Mutational analysis of a nanobody against an RNase H type-1 domain-containing protein

The target is an RNase H type-1 domain-containing protein from Araneus ventricosus.

Target sequence: MDSDPNGRFKKIFTDGSKLNGRVGSDVVCLNEDRDMIWKLEIRLNDEASVFIAEAVAIQMAVEKVGPTKEKIVIFSDSKSVLMALESNKNHLEVIMKLRKILLVNPQIKLNWVRAHIGIYGNELADLSAKNATTK

Starting nanobody, numbered sequentially along the chain: QVQLQESGGGLVQPGGSLRLSCTASESIFSLSIVGWYRQISGKERELVARIFVRSGFPDYSDSVKGRFTITRDNTKNTVYLQMNSLKRGDTAVYYCNAQPPGGPDEDDIWGQGTQVTVSS

All structures and outcomes described here are computed predictions, and none has been tested experimentally.

The first step introduces S32A+P104S into the binder. Ser32, in CDR1, hydrogen-bonds to the target backbone at Glu63 and Lys64, while Pro104, in CDR3, rests against target Ile37. The variant is predicted to bind better and becomes the parent sequence. Ala32 gives up the hydrogen bonds but stays against Lys64, and Ser104 still meets Ile37. Target Lys64 also exchanges a bond with binder Gln99 for one with the backbone of binder Gly102. Removing the proline may let the loop settle more comfortably, although neither mutation can be credited alone.

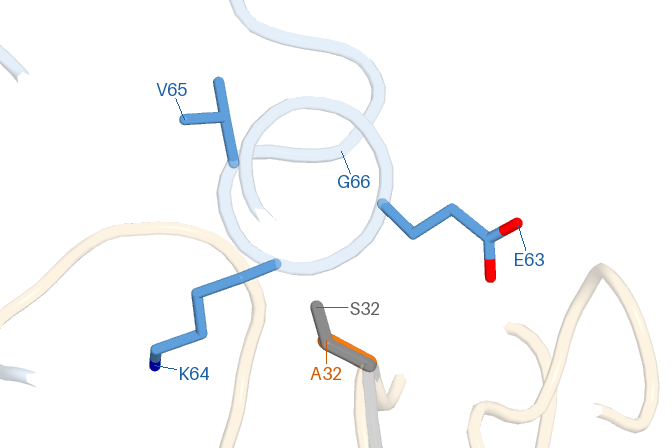
S32A beside target Glu63, Lys64, Val65 and Gly66, with the old side chain in gray, the new one in orange and target residues in blue. These views use one predicted model apiece and draw its polar contacts as dashes; the text goes by what most predictions agree on, which may be fewer bonds.

Step two is G102Q, in CDR3, where Gly102 forms backbone hydrogen bonds with target Lys64 and Val65. The result is a large predicted loss, and the binder can no longer be placed reliably. Glycine probably allows a close approach to the end of this target helix, or a backbone turn, that a residue with a side chain cannot reproduce.

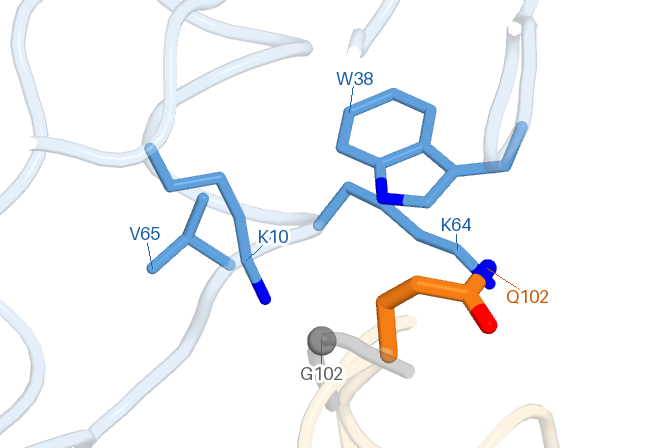
G102Q with target Lys10, Trp38, Lys64 and Val65.

Step three combines F52D+S104L. Phe52, in CDR2, lies on a hydrophobic patch formed by target Leu40, Ile42 and Met60, and Ser104 touches target Ile37. This variant is predicted to bind far worse. No dependable complex emerges. Putting a carboxylate where an aromatic ring covered nonpolar side chains is likely to be costly, though Leu104 may also contribute.

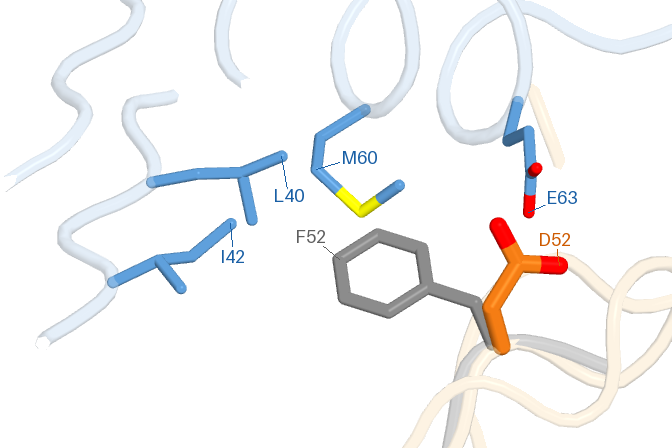
F52D, overlaid on the parent pose, with target Leu40, Ile42, Met60 and Glu63.

In step four, G102L+G103R replaces both CDR3 glycines, the first bonded through its backbone to target Lys64 and Val65, the second to target Trp38. Predicted binding is much worse, and the binder's position becomes uncertain. As the earlier substitution at position 102 was enough to do this, the leucine could account for the loss, and the arginine cannot be judged separately.

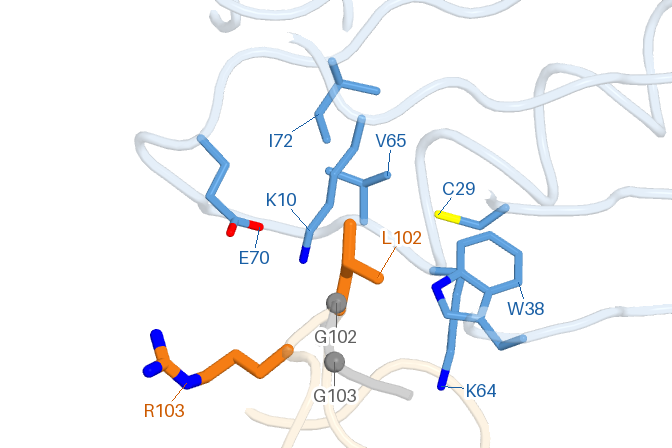
G102L+G103R among target residues including Lys10, Trp38, Lys64 and Val65.

Step five makes the single mutation P100F, at a CDR3 proline whose backbone hydrogen-bonds to target Lys64. It is predicted to bind worse. Phe100 keeps that bond, but its ring finds no partner, while Lys64 gains bonds to binder Gln99 and Gly103 and loses one to Gly102. The proline's value may lie in restraining the shape of the loop.

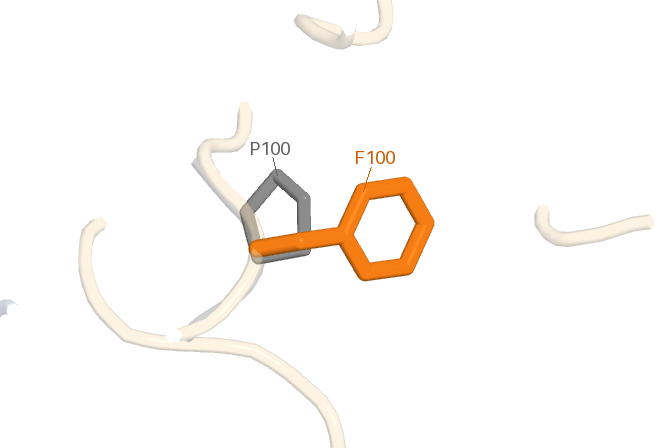
P100F, with no target residue near enough to be drawn.

Step six pairs S55N+S104Y. Ser55, in CDR2, hydrogen-bonds to target Glu63, and Ser104 sits against target Ile37. A large predicted loss follows. The binder shifts on the target, with Asn55 touching Glu63 without a hydrogen bond and Tyr104 only grazing Ile37. A short hydroxyl may suit the glutamate better than an amide does, and tyrosine may be too bulky for its site, but the two effects are not separated.

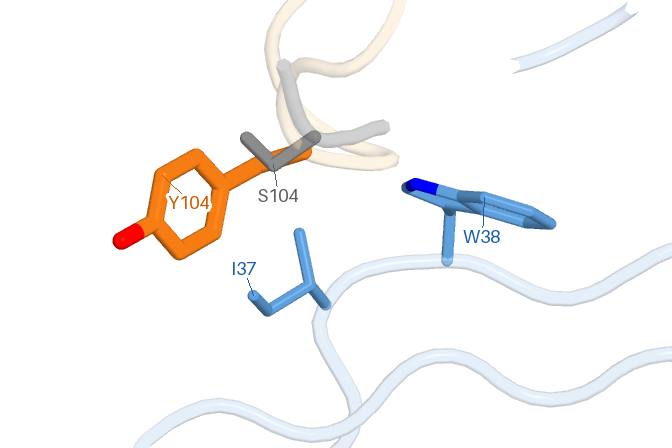
S104Y with target Ile37 and Trp38.

Step seven, F52H+S55T, alters both the CDR2 ring that covers target Leu40, Ile42 and Met60 and the serine bonded to target Glu63. The variant is predicted to bind far worse and has no well-defined docked position. Histidine keeps a ring but is smaller and more polar than phenylalanine, and threonine keeps a hydroxyl but adds a branch. Either difference could spoil a close fit.

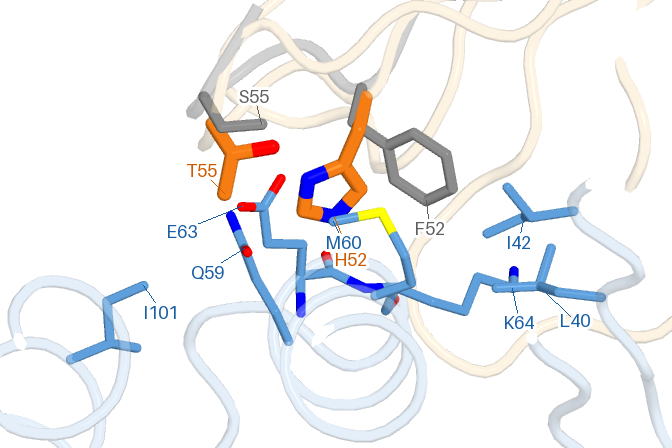
F52H+S55T, overlaid on the parent pose, with target residues including Leu40, Ile42, Met60 and Glu63.

In step eight the mutations are F52M+D105F. Phe52 occupies the same hydrophobic patch, while Asp105, in CDR3, pairs its backbone with that of target Ile37 and leans on target Trp38. The predicted loss is large, leaving no trustworthy arrangement of the two chains. Flexible methionine may be a poor substitute for a flat ring, or Phe105 may disturb the pairing with the target strand.

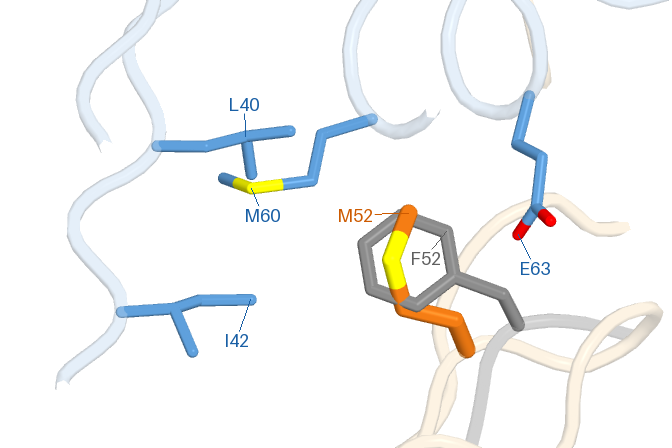
F52M with target Leu40, Ile42, Met60 and Glu63.

Step nine introduces A32D+F57M. Ala32 contacts target Lys64, and Phe57, in CDR2, lies against target Ile42, Leu44 and Met60. This pair is predicted to bind much worse, and its contacts cannot be assigned with confidence. Although an aspartate might attract the lysine, it could also be forced close to the backbone carbonyls of the target helix. Losing the second aromatic ring from the hydrophobic surface is an equally plausible cause.

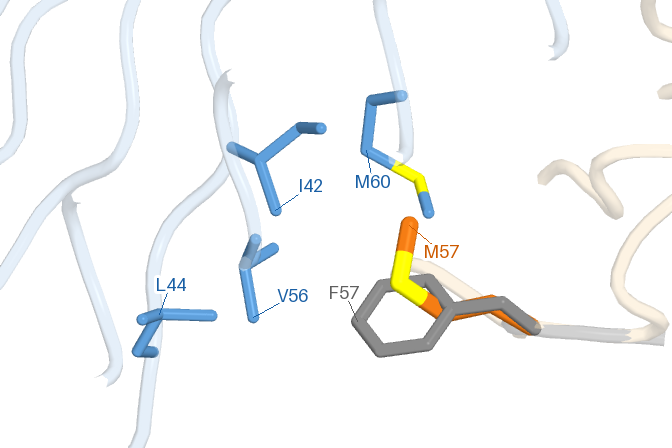
F57M, overlaid on the parent pose, with target Ile42, Leu44, Val56 and Met60.

Step ten, P100E+S104L, changes the proline whose backbone bonds to target Lys64 and the serine beside target Ile37. The outcome is a predicted loss. Glu100 hardly reaches Lys64 and forms no salt bridge, and the lysine rearranges its bonds as in step five. Leu104 does contact Ile37, but binder Asp105 loses its backbone bond to that residue. Side chains that look complementary thus seem to come at the expense of loop geometry.

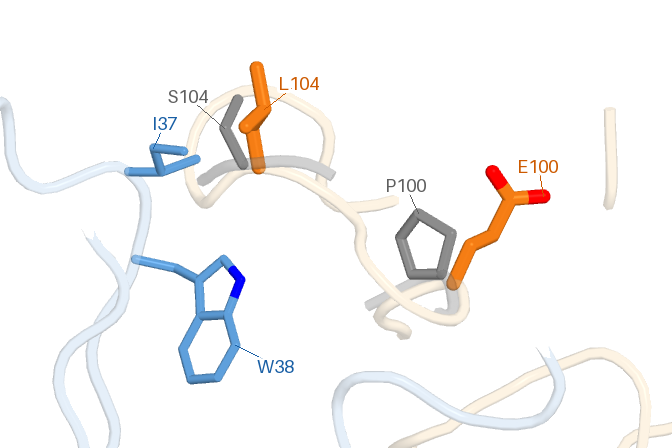
P100E+S104L with target Ile37 and Trp38.

Step eleven brings in R54T+G103A. Arg54, in CDR2, has no persistent contact with the target, and the Gly103 backbone bonds to target Trp38. The variant is predicted to bind better and is carried forward as the parent sequence. Thr54 lightly brushes target Glu63, and the Ala103 backbone bonds to target Lys64, which regains binder Gln99 and loses a bond to Gly102. Alanine may steady the loop, or threonine may usefully replace a long, idle side chain. A similar rearrangement around Lys64 accompanies the losses in steps five and ten, so it is unlikely to explain the gain alone.

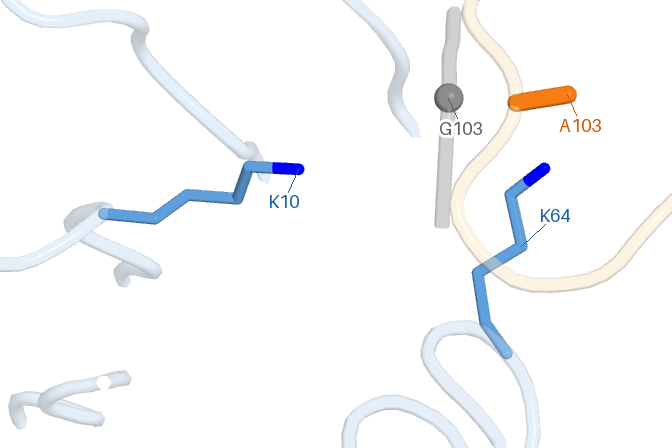
G103A with target Lys10 and Lys64.

Step twelve is D59P+P101F. Binder Asp59, in CDR2, rests on target Ile42, and Pro101, in CDR3, skims target Lys64, Val65 and Gly66. Predicted binding is far worse, with no reliable placement of the binder. A new proline removes a backbone hydrogen-bond donor and could distort CDR2, while phenylalanine could reshape the turn leading into binder Gly102.

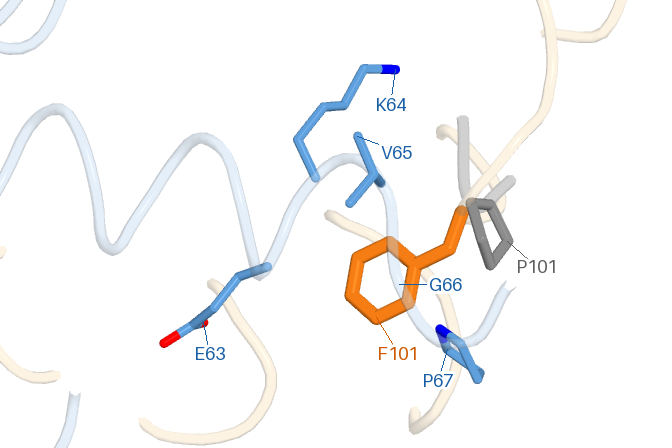
P101F, overlaid on the parent pose, with target residues Glu63 through Pro67.

Step thirteen applies G102D+D105I. Gly102 pairs its backbone with target Lys64, and Asp105 does the same with target Ile37 while touching Trp38. There is a large predicted loss, and the complex is left unresolved. Amide, hydrophobic and acidic replacements at position 102 all accompany this outcome, which suggests a need for glycine and leaves the effect of Ile105 unknown.

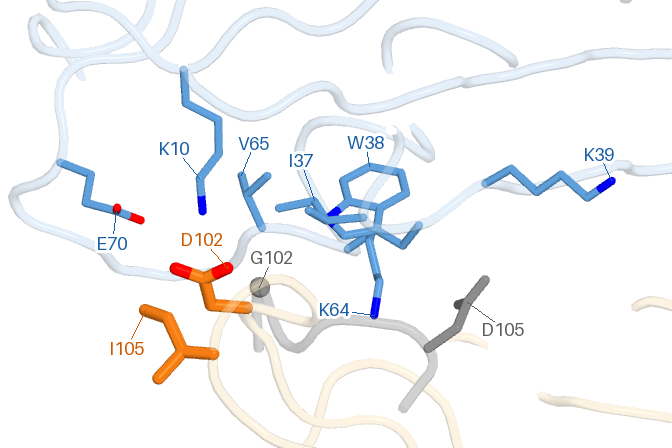
G102D+D105I, overlaid on the parent pose, with target residues including Ile37, Trp38, Lys64 and Val65.

In step fourteen, T54N+S104L replaces the threonine in marginal contact with target Glu63 and the serine against target Ile37. The variant is predicted to bind far worse. Asn54 remains at the fringe of Glu63, but Leu104 leaves Ile37 and only brushes target Glu70. Binder Gln99 and Ala103 lose their bonds to target Lys64, and Asp105 loses its bond to Ile37. New contacts from binder Phe57 to target Val56 and binder Pro100 to Lys64 apparently do not compensate. The pattern suggests a displaced CDR3, although Asn54 may share responsibility.

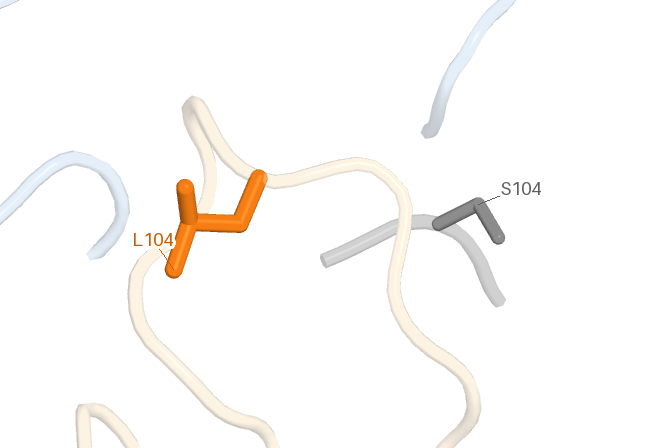
S104L, with the parent binder overlaid on the variant's pose and no target residue near enough to be drawn.

Step fifteen makes the single mutation F29S, at a CDR1 position with no lasting target contact. It yields a predicted gain, and the variant becomes the parent sequence. Ser29 does not engage the target either, so the contacts do not explain the result. An indirect effect on the conformation of CDR1 is possible.

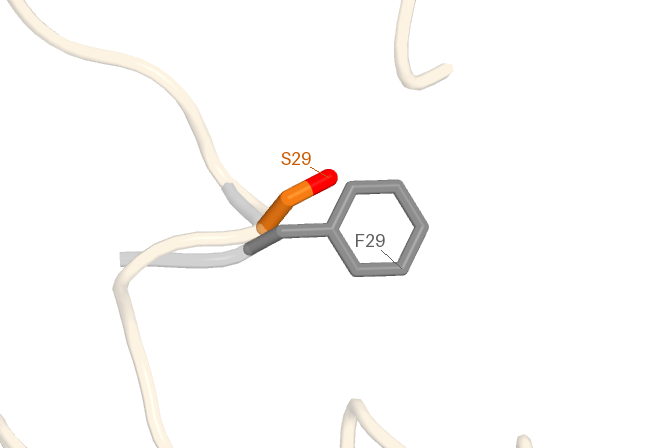
F29S, with no target residue within drawing range.

Step sixteen combines I33V+P100I. Ile33, in CDR1, lightly touches target Leu40 and Lys64, and Pro100 now only grazes Lys64. The predicted loss is large. Val33 loses steady contact with the target, and Ile100 remains marginal. Binder Ser104 gains a bond to the backbone of target Ile37, but Phe52 parts from target Glu63 and Ala103 loses its bond to Lys64. The original residues may matter chiefly by positioning their neighbours.

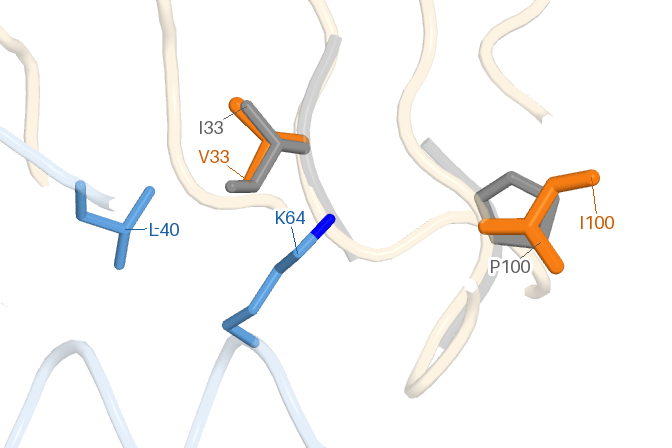
I33V+P100I with target Leu40 and Lys64.

Step seventeen is T54V+F57L. In the parent sequence, Thr54 lies against target Glu63, and Phe57 spans target Ile42, Val56 and Met60. The variant is predicted to bind much worse. Val54 keeps the Glu63 contact, but Leu57 reaches only Ile42, which binder Phe52 no longer touches, although binder Ile33 settles against target Leu40. Reduced coverage of the hydrophobic surface is a likely cause, with a possible further cost from losing a hydroxyl near the glutamate.

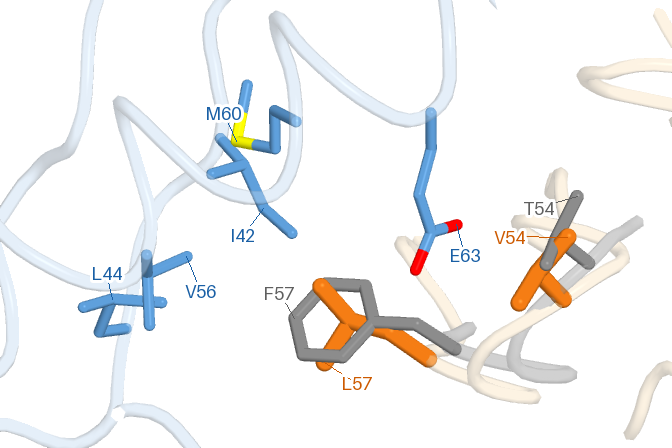
T54V+F57L with target Ile42, Leu44, Val56, Met60 and Glu63.

Step eighteen introduces I33D+D59G, where Ile33 borders target Leu40 and Lys64 and Asp59 contacts target Ile42. A large predicted loss results, with no credible bound arrangement. A charge at the edge of the hydrophobic patch may be unfavourable, and glycine removes a contacting side chain while possibly loosening CDR2.

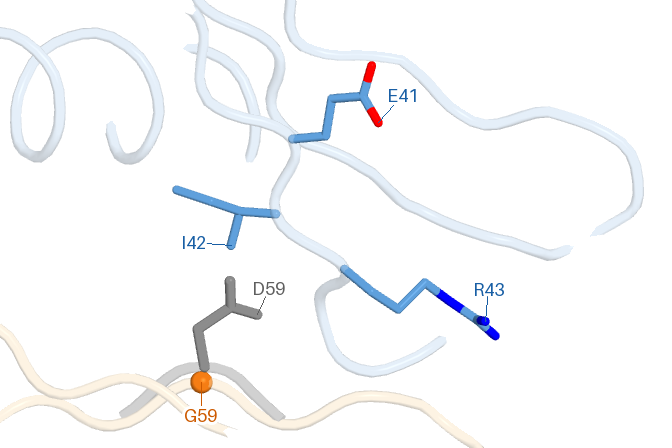
D59G, overlaid on the parent pose, with target Glu41, Ile42 and Arg43.

The best design overall is the parent sequence from step fifteen, which carries F29S+S32A+R54T+G103A+P104S and is predicted to bind far better than the starting nanobody, with a confidently modelled interface.

Final sequence: QVQLQESGGGLVQPGGSLRLSCTASESISSLAIVGWYRQISGKERELVARIFVTSGFPDYSDSVKGRFTITRDNTKNTVYLQMNSLKRGDTAVYYCNAQPPGASDEDDIWGQGTQVTVSS

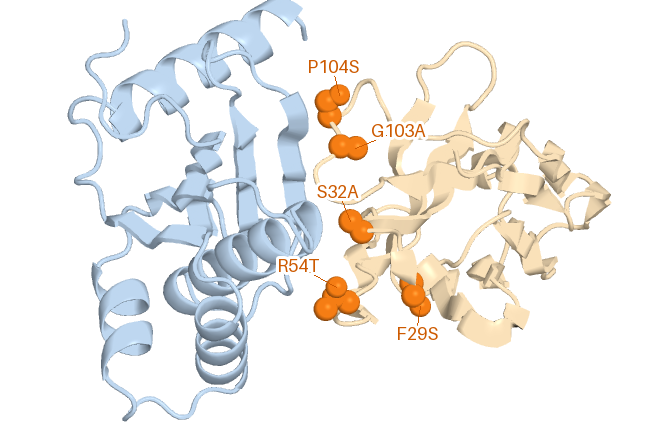
The final complex, with the target in pale blue, the binder in pale orange and side chains that differ from the start as orange spheres.

Taken together, the predictions favour a binder that covers the target's hydrophobic surface of Leu40, Ile42, Val56 and Met60 with phenylalanines at positions 52 and 57. Beside these, they favour small hydroxyl-bearing residues, Thr54 and Ser55, against target Glu63. Binder Asp59 contacts target Ile42, Arg50 bonds to the backbone of target Glu41, and framework Asp62 forms a salt bridge with target Arg43, although positions 50 and 62 are never varied.

In CDR3, the predictions favour backbone fit over added bulk. Gly102 pairs with target Lys64 and Val65, Gln99 and Ala103 also bond to Lys64, and Asp105 lies along the target strand from Ile37 to Lys39. This arrangement appears best supported by prolines at 100 and 101 and small residues at 103 and 104. In CDR1, the preferred combination is serine at 29, alanine at 32 and isoleucine at 33.

The changes to avoid, on these predictions, are a side chain at binder position 102, replacement of Pro100 or either CDR2 phenylalanine, bulky residues at 104, and aspartate at 32 or 33. Only the conclusions for positions 29, 100 and 102 have the support of single mutations, and those drawn from paired changes are correspondingly less certain.